# Fitting an antibody to the loop face of a DUF2007 protein

Nonpolar side chains pack best when they shut out water, while charged groups pay a price for losing it. This site, on a DUF2007 domain-containing protein from an Armatimonadota bacterium, presents both kinds. Aromatic and aliphatic residues lie along a loop and the neighbouring strands, with aspartates and an arginine close by. A binder has to cover the first kind without stranding the second.

Target sequence: MDMRWYILGERERQRIGQFVAVAAAYDDMTATLVRDHLLQNGIDAAFPPVFTLYWSKPTRIWVHADDEAEALRLLEELRARWVSN

Starting antibody Fv: VH: QVQLKESGPGLVAPSQSLSITCTVSGFSSSFYEDHWVRQPPGKGLEWLGVISFFGETVYNSALMSRLSINRDNSKSQVFLKLNSLQTDDTAIYYCARAFSDLYSYLDYWGQGTLVTVSA VL: DIQMTQSPASLSASVGETVTITCRASENIRNYLAWYQHKQGKSPQLLVYNANNLAEGVPSRFSGSGSGTQFSLKINSLQPEDFGSYYCQHYYKPPGTFGGGTKLEIK

Folding the sequences together gives this model.
């Protein structure tokens, strides 16, 4: 089964100031589900705005650098549930 | 309480530069993008540009040679600079804010500040 | 750049009438369209987002419709406070341009 999103590896986690990209998704619905999983678990998270250079696919999901480790842990849990069924 | 407030020079001479400051308060997240919009007297709204939460900018192509947008997160301020002013740059200038989402509509606006470019 | 063509440029109507304002995009913008109300001396106020969703606090007499390139804002049973200017804006891709506006005046 093709994954429509993935967790960014350490070398892929782009950093800009206090922000880090932690995941990417190939469609808007999937991106929203992944971002909302982080929000539901208390991690503030965002997409690049549609009016910026980052609006192309795959869409990256950004968190604060201080939240990186917990965000990755939550994304690993989501990935496991996503593929188990 | 969420607020945006523009502060500008009022009257500026042609060929000089315009600087406007937007001060933002009452927001709990830093994942916003900030826009500038102006309205010349008797005309419609004109989008000027945007700065993303991590500082990347996109400008109106007709103005991009004269326009810059910057942000100072430590002061919760966004700045508009427009160089080489002409009299048709006279307008009410607004800052506006959108959440950084797939749907970036402008749901927070400042009160606007009138800038008159006149000799 | 995507151009937004708004019509009519001005419209006169009486309290209690129903009016419709239209906006056409020069290319497909899906549903990435907002409507704003702008009264003289005030800042613009969001009315409708994503083509057909009312913003918080907006009366149900306002409704948005359309997708792709053709969009409409309908105001049922006009009230005195509805007179002013209306603008559409897309946010499909940079730059996010506004329509030319519609001035709604008392007949």
């Amino acid at each position: 089964m093709d994954m429509r999103w993935y967790i960014l590896g350490e070398r892929e986690r782009q950093r800009i100031g206090q922000f880090v990209a932690v995941a990417a998704a190939y469609d808007d619905m999937t991106a929203t589900l992944v971002r909302d999983h982080l929000l539901q678990n208390g991690i503030d998270a965002a997409f690049p705005p549609v009016f910026t250079l980052y609006w192309s696919k795959p869409t990256r999901i950004w968190v604060h650098a201080d939240d990186e480790a917990e965000a990755l842990r939550l994304l690993e849990e989501l990935r496991a549930r996503w593929v188990s069924n | 309480q969420v607020q945006l407030k523009e502060s500008g020079p009022g009257l500026v001479a042609p060929s000089q530069s315009l600087s406007i400051t937007c001060t933002v308060s009452g927001f709990s997240s830093s994942f916003y993008e900030d826009h500038w919009v102006r309205q010349p007297p008797g005309k419609g709204l004109e989008w000027l540009g945007v700065i993303s939460f991590f500082g990347e900018t996109v400008y109106n192509s007709a103005l991009m040679s004269r326009l810059s947008i910057n942000r100072d997160n430590s002061k919760s301020q966004v700045f508009l600079k427009l160089n080489s002013l002409q009299t048709d740059d006279t307008a009410i200038y607004y800052c506006a804010r959108a959440f950084s989402d797939l749907y970036s509509y402008l749901d927070y606006w400042g009160q606007g500040t009138l800038v008159t470019v006149s000799a | 750049d995507i151009q937004m063509t708004q019509s009519p440029a001005s419209l006169s109507a009486s309290v209690g009438e129903t009016v419709t304002i239209t906006c056409r995009a020069s290319e497909n913008i899906r549903n990435y369209l907002a409507w704003y109300q702008h009264k003289q001396g005030k800042s613009p106020q969001l009315l409708v987002y994503n083509a057909n969703n009312l913003a918080e606090g907006v009366p149900s007499r306002f409704s948005g419709s359309g997708s792709g390139t053709q969009f409409s804002l309908k105001i049922n049973s006009l009230q005195p406070e509805d007179f002013g200017s209306y603008y559409c804006q897309h946010y499909y891709k940079p730059p996010g341009t506004f329509g030319g506006g519609t001035k709604l005046e008392i007949k």

The structures and binding outcomes here are computer predictions, not measurements. Antibody residues are marked HC (heavy chain) or LC (light chain) and numbered sequentially along each chain; unmarked residues belong to the target. Each mutant is made from, and compared with, the best design so far, called the working design.

## 1. HC S100D

HC S100, in CDR-H3, lightly touches A46, F47 and P49. With aspartate there, the mutant is a poorer predicted binder. Its pose is uncertain, but a carboxylate probably finds little to replace its water among these nonpolar residues.

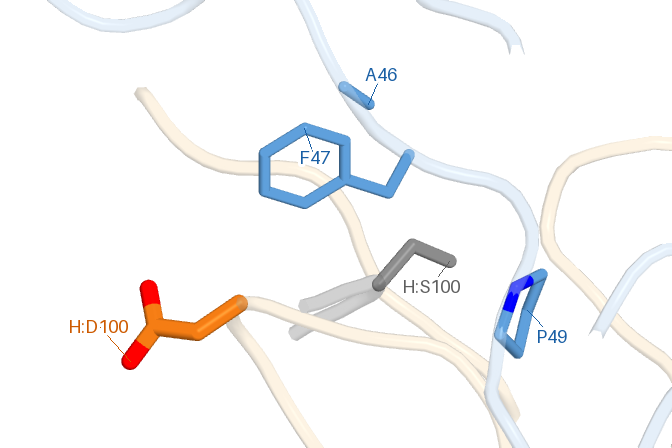
HC S100D overlaid on the earlier pose near A46, F47 and P49, with the old side chain gray, the new one orange and target residues blue. Only one of the repeated predictions is pictured each time, with dashes for its possible hydrogen bonds; the discussion ignores those that don't recur across predictions.

## 2. HC S30P, V58S and D101K

HC S30 in CDR-H1 grazes F19, HC V58 in CDR-H2 packs against F51, and HC D101 in CDR-H3 forms a salt bridge with R35. Together the mutations give a poorer predicted binder, with no reliable pose. Lysine facing R35 would turn attraction into repulsion, a plausible cause, although it is not tested alone.

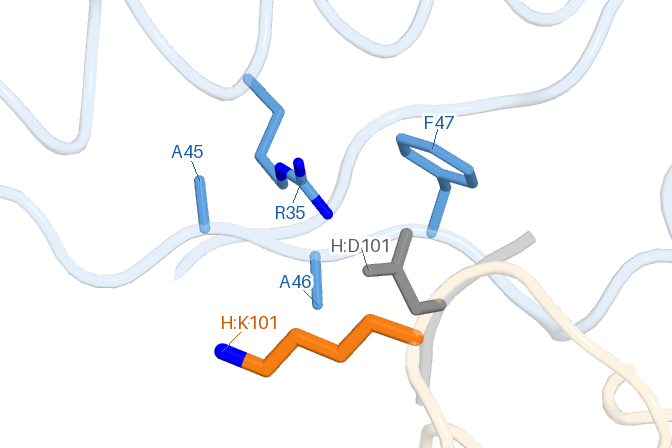
HC D101K with target R35, A45, A46 and F47.

## 3. HC S30A, F31N and F53R

Next to HC S30 and its light contact with F19, HC F31 lies against F19, D44, A45, A46 and V63. HC F53, in CDR-H2, meets F19, P49 and W62. The triple mutant is a poorer predicted binder and cannot be placed with confidence. Trading two phenyl rings for polar groups probably sacrifices hydrophobic packing, though the three effects cannot be separated.

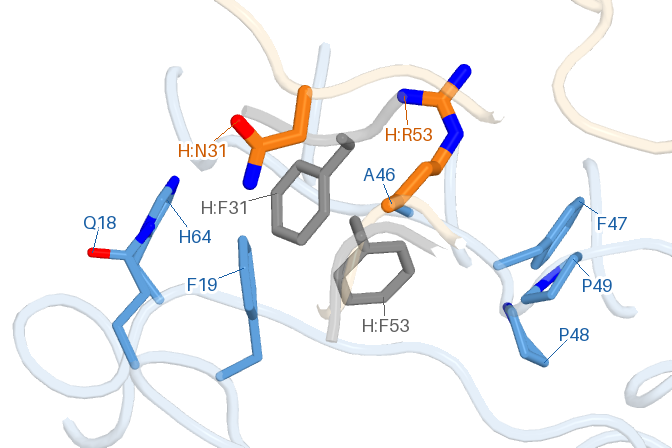
HC F31N and F53R with target residues including F19, A46, P49 and H64.

## 4. HC S30T

This mutation adds just a methyl group to HC S30, at the edge of F19. The result is a poorer predicted binder. No dependable contacts emerge to explain it; branching at the β-carbon may suit this turn of CDR-H1 badly.

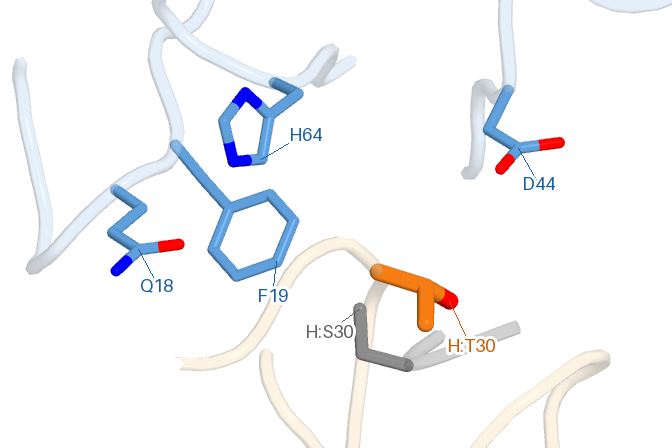
HC S30T with target Q18, F19, D44 and H64.

## 5. HC E33D, S100M and S104A

HC E33 in CDR-H1 rests on P49. In CDR-H3, HC S100 brushes A46, F47 and P49, and HC S104 brushes V50. This combination makes a poorer predicted binder, with an unresolved pose. Methionine may be too long for the space at HC 100, but the other mutations could contribute.

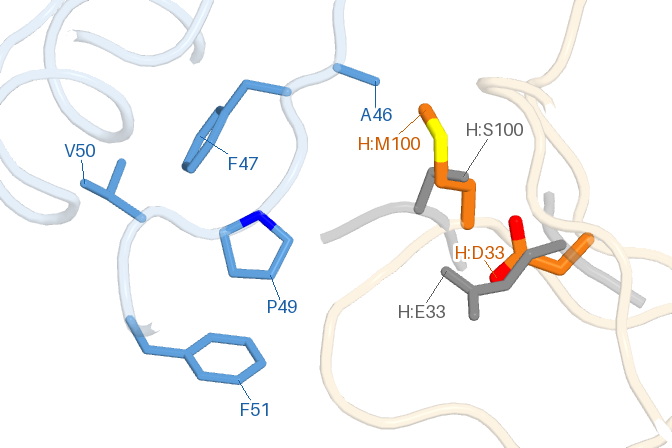
HC S100M and E33D with target A46, F47, P49, V50 and F51.

## 6. HC S104M

Here the serine that just reaches V50 becomes a long, nonpolar methionine. The mutant proves a poorer predicted binder, and its placement is doubtful. Methionine could suit valine chemically, so the trouble may be lack of room or loss of the serine hydroxyl.

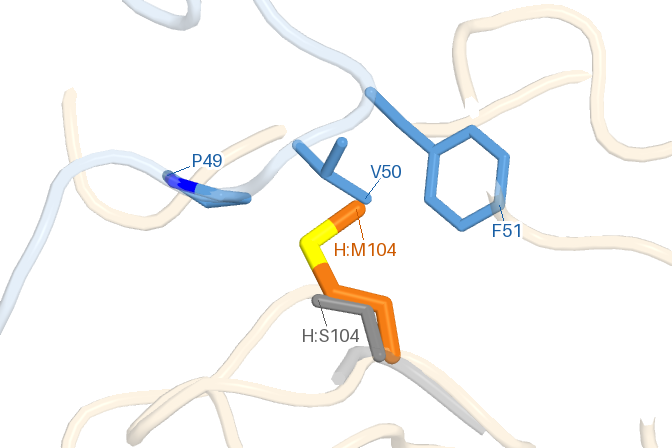
HC S104M overlaid on the earlier pose near target P49, V50 and F51.

## 7. HC F54L

HC F54, in CDR-H2, packs against I16 and W62. Leucine there gives a better predicted binder, which becomes the working design. HC L54 keeps both partners and adds F19, while HC F53 loses its contact with P49. A smaller, branched side chain probably fits this hydrophobic patch more closely than a flat ring.

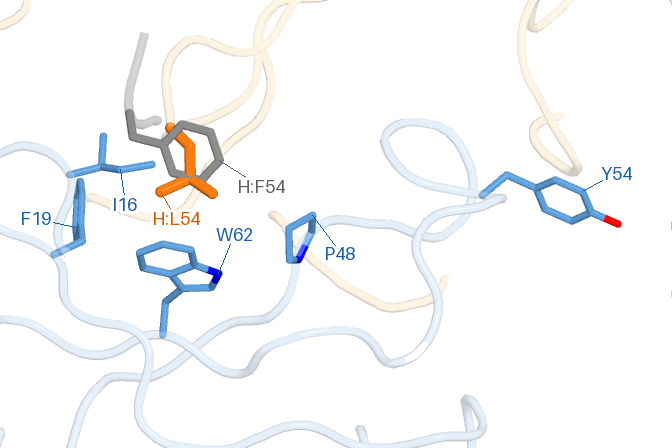
HC F54L with target I16, F19, P48, Y54 and W62.

## 8. HC S29R, S30N and F31W

In the working design, HC S29 skims D44 and HC S30 rests on F19. HC F31 touches F19, D44, A45, A46, W62, V63 and H64. Enlarging all three produces a far poorer predicted binder with no trustworthy pose. Arginine could in principle pair with D44, but the combined bulk may overcrowd a closely fitted loop.

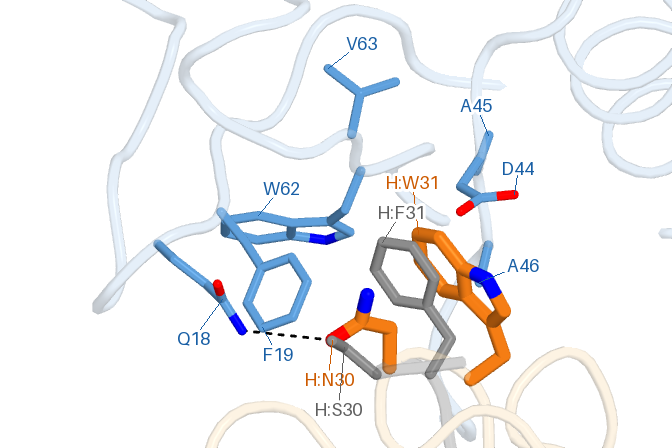
HC F31W and S30N with target residues including F19, D44, A46, W62 and V63.

## 9. HC S29D

HC S29, in light contact with D44, now changes alone. The aspartate mutant is a far poorer predicted binder. Its pose is uncertain, but repulsion between neighbouring carboxylates is a likely reason.

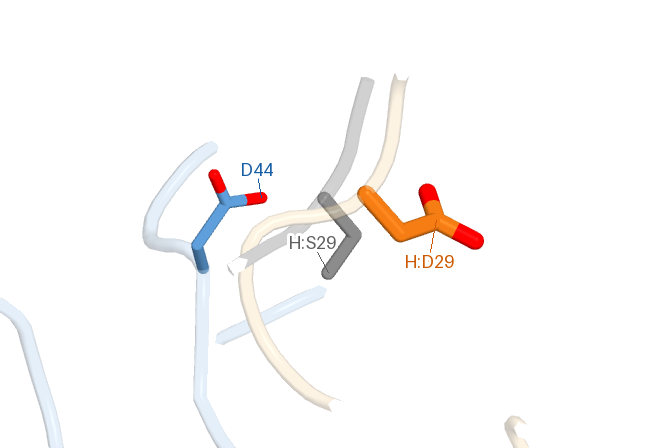
HC S29D with target D44.

## 10. LC P94G

LC P94, in CDR-L3, packs against F51. Removing its ring yields a better predicted binder, and the mutation is carried forward. LC G94 only grazes L53, so added packing does not explain the gain. Glycine frees the backbone and supplies an amide NH, which may let CDR-L3 adapt to the target loop.

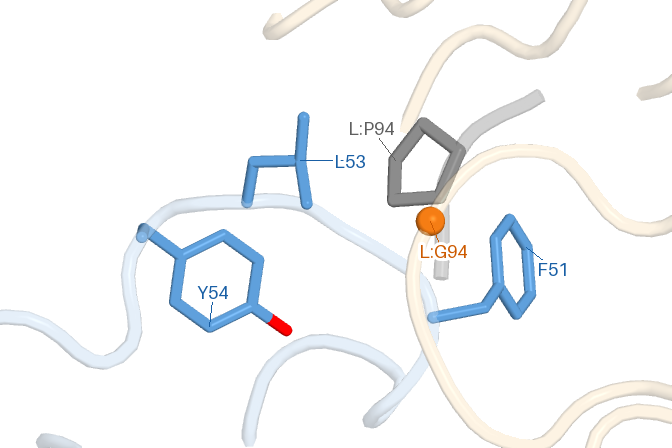
LC P94G with target F51, L53 and Y54.

## 11. HC V58Y

HC V58 has no persistent target contact in the current working design. With tyrosine, the mutant is about as good a predicted binder and is not kept. HC Y58 reaches L53, HC S29 hydrogen-bonds to D44, and HC F53 meets F47, yet these additions bring no clear net benefit.

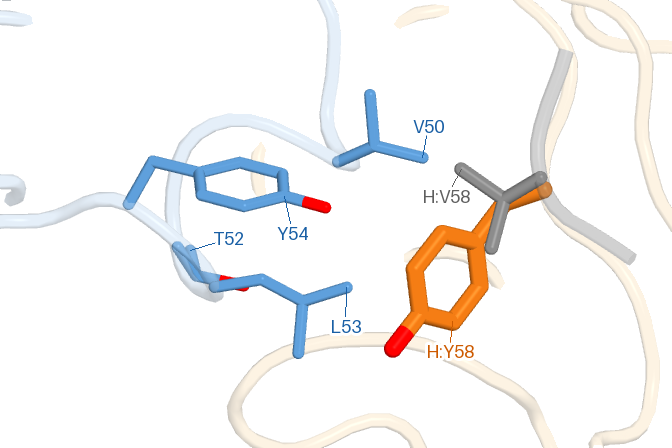
HC V58Y with target V50, T52, L53 and Y54.

## 12. HC F31W, HC S100N and LC K93M

HC F31 sits against F19, D44, A45, A46, V63 and H64. HC S100 lightly touches R35, A46, F47 and P49, while LC K93 in CDR-L3 has no regular partner. A far poorer predicted binder results, without a credible pose. HC F31W also appears in mutant 8, suggesting that the indole is too large, though neither mutant isolates it.

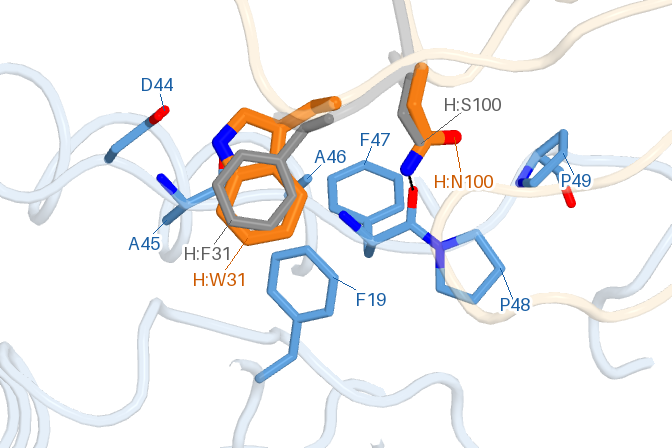
HC F31W and S100N with target residues including F19, D44, A46, F47 and P49.

## 13. HC S30P, E33D and V58Y

HC S30 lies against F19 and HC E33 against P49, while HC V58 makes no lasting contact. This mutant is a far better predicted binder, and all three mutations enter the working design.

HC P30 keeps the F19 contact, the shorter HC D33 draws back from P49, and HC Y58 packs against F51. Elsewhere, HC F31 gains W62, HC F53 gains F47, and framework residue HC W47 gains F51. Proline may stiffen CDR-H1 while aspartate eases crowding, letting the aromatic residues settle. The credit belongs to the set: HC V58Y alone changes little, and the other two each appear in an earlier, poorer combination.

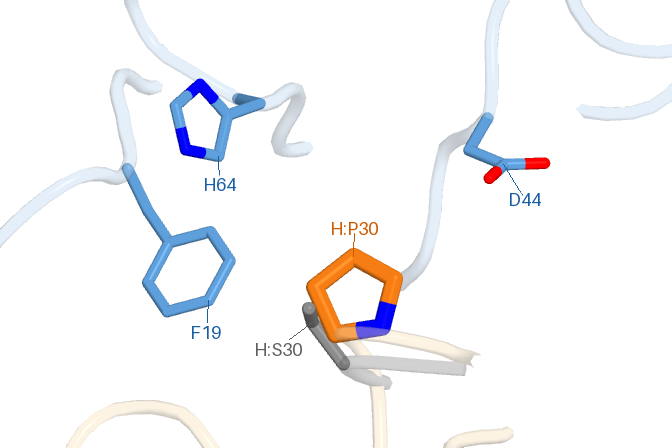
HC S30P with target F19, D44 and H64.

## 14. HC L106I

HC L106, in CDR-H3, has no stable contact with the target. Its isomer nevertheless makes a poorer predicted binder. HC I106 also stays clear of the target. HC D33 gains packing with P49, but HC W47 loses F51, HC L102 loses T59, and LC R30 loses a salt bridge to D28. The altered branching may shift CDR-H3 and the way the two chains meet.

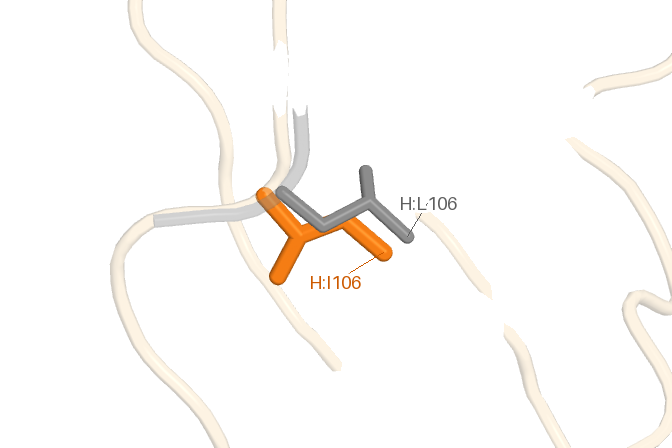
HC L106I, with no target residue near enough to be drawn.

## 15. HC S52D

HC S52, in CDR-H2, only just touches P49. Aspartate here gives a far poorer predicted binder. HC D52 presses against P49, while HC F31 loses W62, and both HC W47 and HC V50 lose F51. Proline offers a carboxylate no hydrogen bond donor, so the closer contact probably buries an unsatisfied charge and disturbs nearby packing.

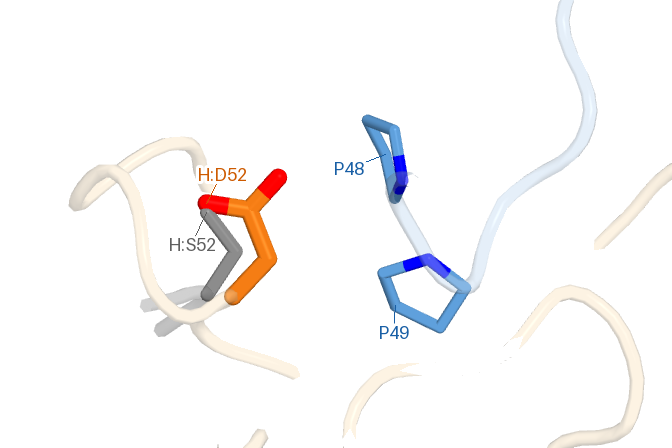
HC S52D with target P48 and P49.

## 16. HC A98G, LC K93I and LC G96R

Neither HC A98 in CDR-H3 nor LC G96 in CDR-L3 consistently touches the target. LC K93 now packs against T52 and L53 and hydrogen-bonds to the L53 backbone. The mutant is neither a clearly better nor a clearly poorer predicted binder, so the working design stays. LC I93 keeps the packing without the hydrogen bond, LC R96 reaches F51, HC G98 makes no steady contact, and HC L102 loses T59. Gains and losses may cancel.

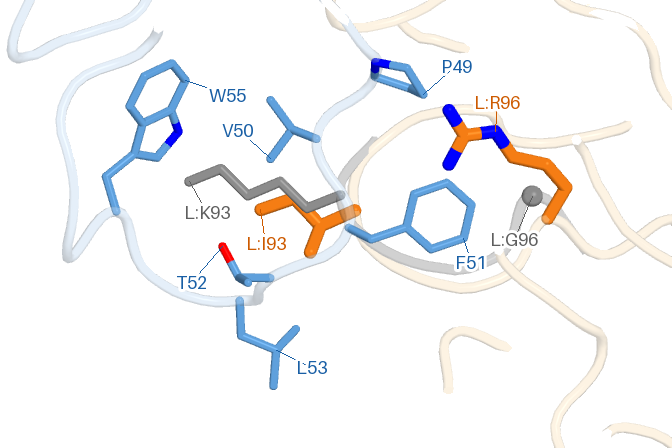
LC K93I and G96R with target residues including F51, T52, L53 and W55.

## 17. HC F99R

HC F99, in CDR-H3, has no steady partner on the target. The arginine mutant is a comparable predicted binder and is not adopted. HC R99 forms a salt bridge with D44, and HC S29 hydrogen-bonds to the same residue. These bonds may only repay the cost of displacing water and ordering a long side chain.

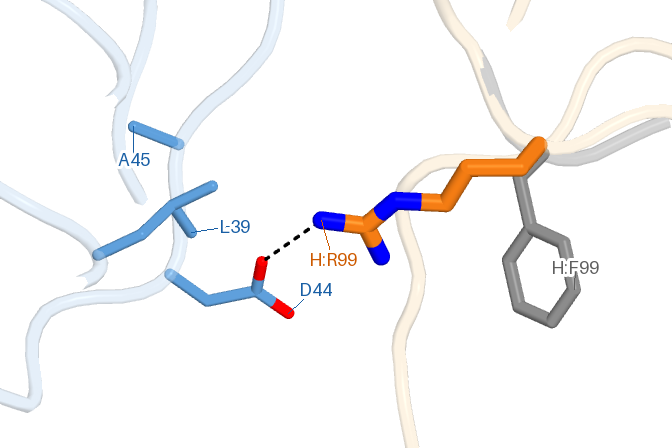
HC F99R with target L39, D44 and A45.

## What this target asks of a binder

The best design is mutant 13, which carries HC S30P, E33D, F54L and V58Y together with LC P94G. It is a far better predicted binder than the starting antibody, and its interface is modelled with confidence.

Final sequence: VH: QVQLKESGPGLVAPSQSLSITCTVSGFSSPFYDDHWVRQPPGKGLEWLGVISFLGETYYNSALMSRLSINRDNSKSQVFLKLNSLQTDDTAIYYCARAFSDLYSYLDYWGQGTLVTVSA VL: DIQMTQSPASLSASVGETVTITCRASENIRNYLAWYQHKQGKSPQLLVYNANNLAEGVPSRFSGSGSGTQFSLKINSLQPEDFGSYYCQHYYKGPGTFGGGTKLEIK

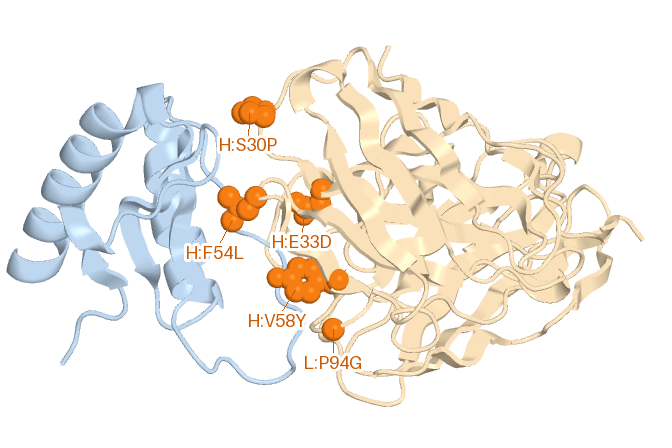
The whole final complex, with the target pale blue, the binder pale orange and side chains that differ from the start shown as orange spheres.

The predictions favor close nonpolar packing on two patches. Around F19 and W62, phenylalanines at HC 31 and 53 supply broad contact, with proline at HC 30 beside them. Leucine suits HC 54 better than phenylalanine does. On the target loop, F51 is surrounded by HC W47, V50 and Y58 and LC P95, while HC L102 spans D28, F47, V50, W55 and T59.

Polar partners complete the modelled fit. The acidic HC D101 pairs with R35, and D28 takes a salt bridge from LC R30 and a hydrogen bond from HC Y103. HC L102 and LC G94 both make backbone hydrogen bonds with target V50, and LC K93 bonds to the backbone of L53. Glycine is favored over proline at LC 94.

The predictions argue for keeping the small serines at HC 29, 52, 100 and 104, and leucine at HC 106. They disfavor a new carboxylate beside D44 or P49 and, less certainly, tryptophan at HC 31 or a positive charge facing R35. An extra contact does not by itself improve predicted binding, and a mutation's value can depend on the residues around it.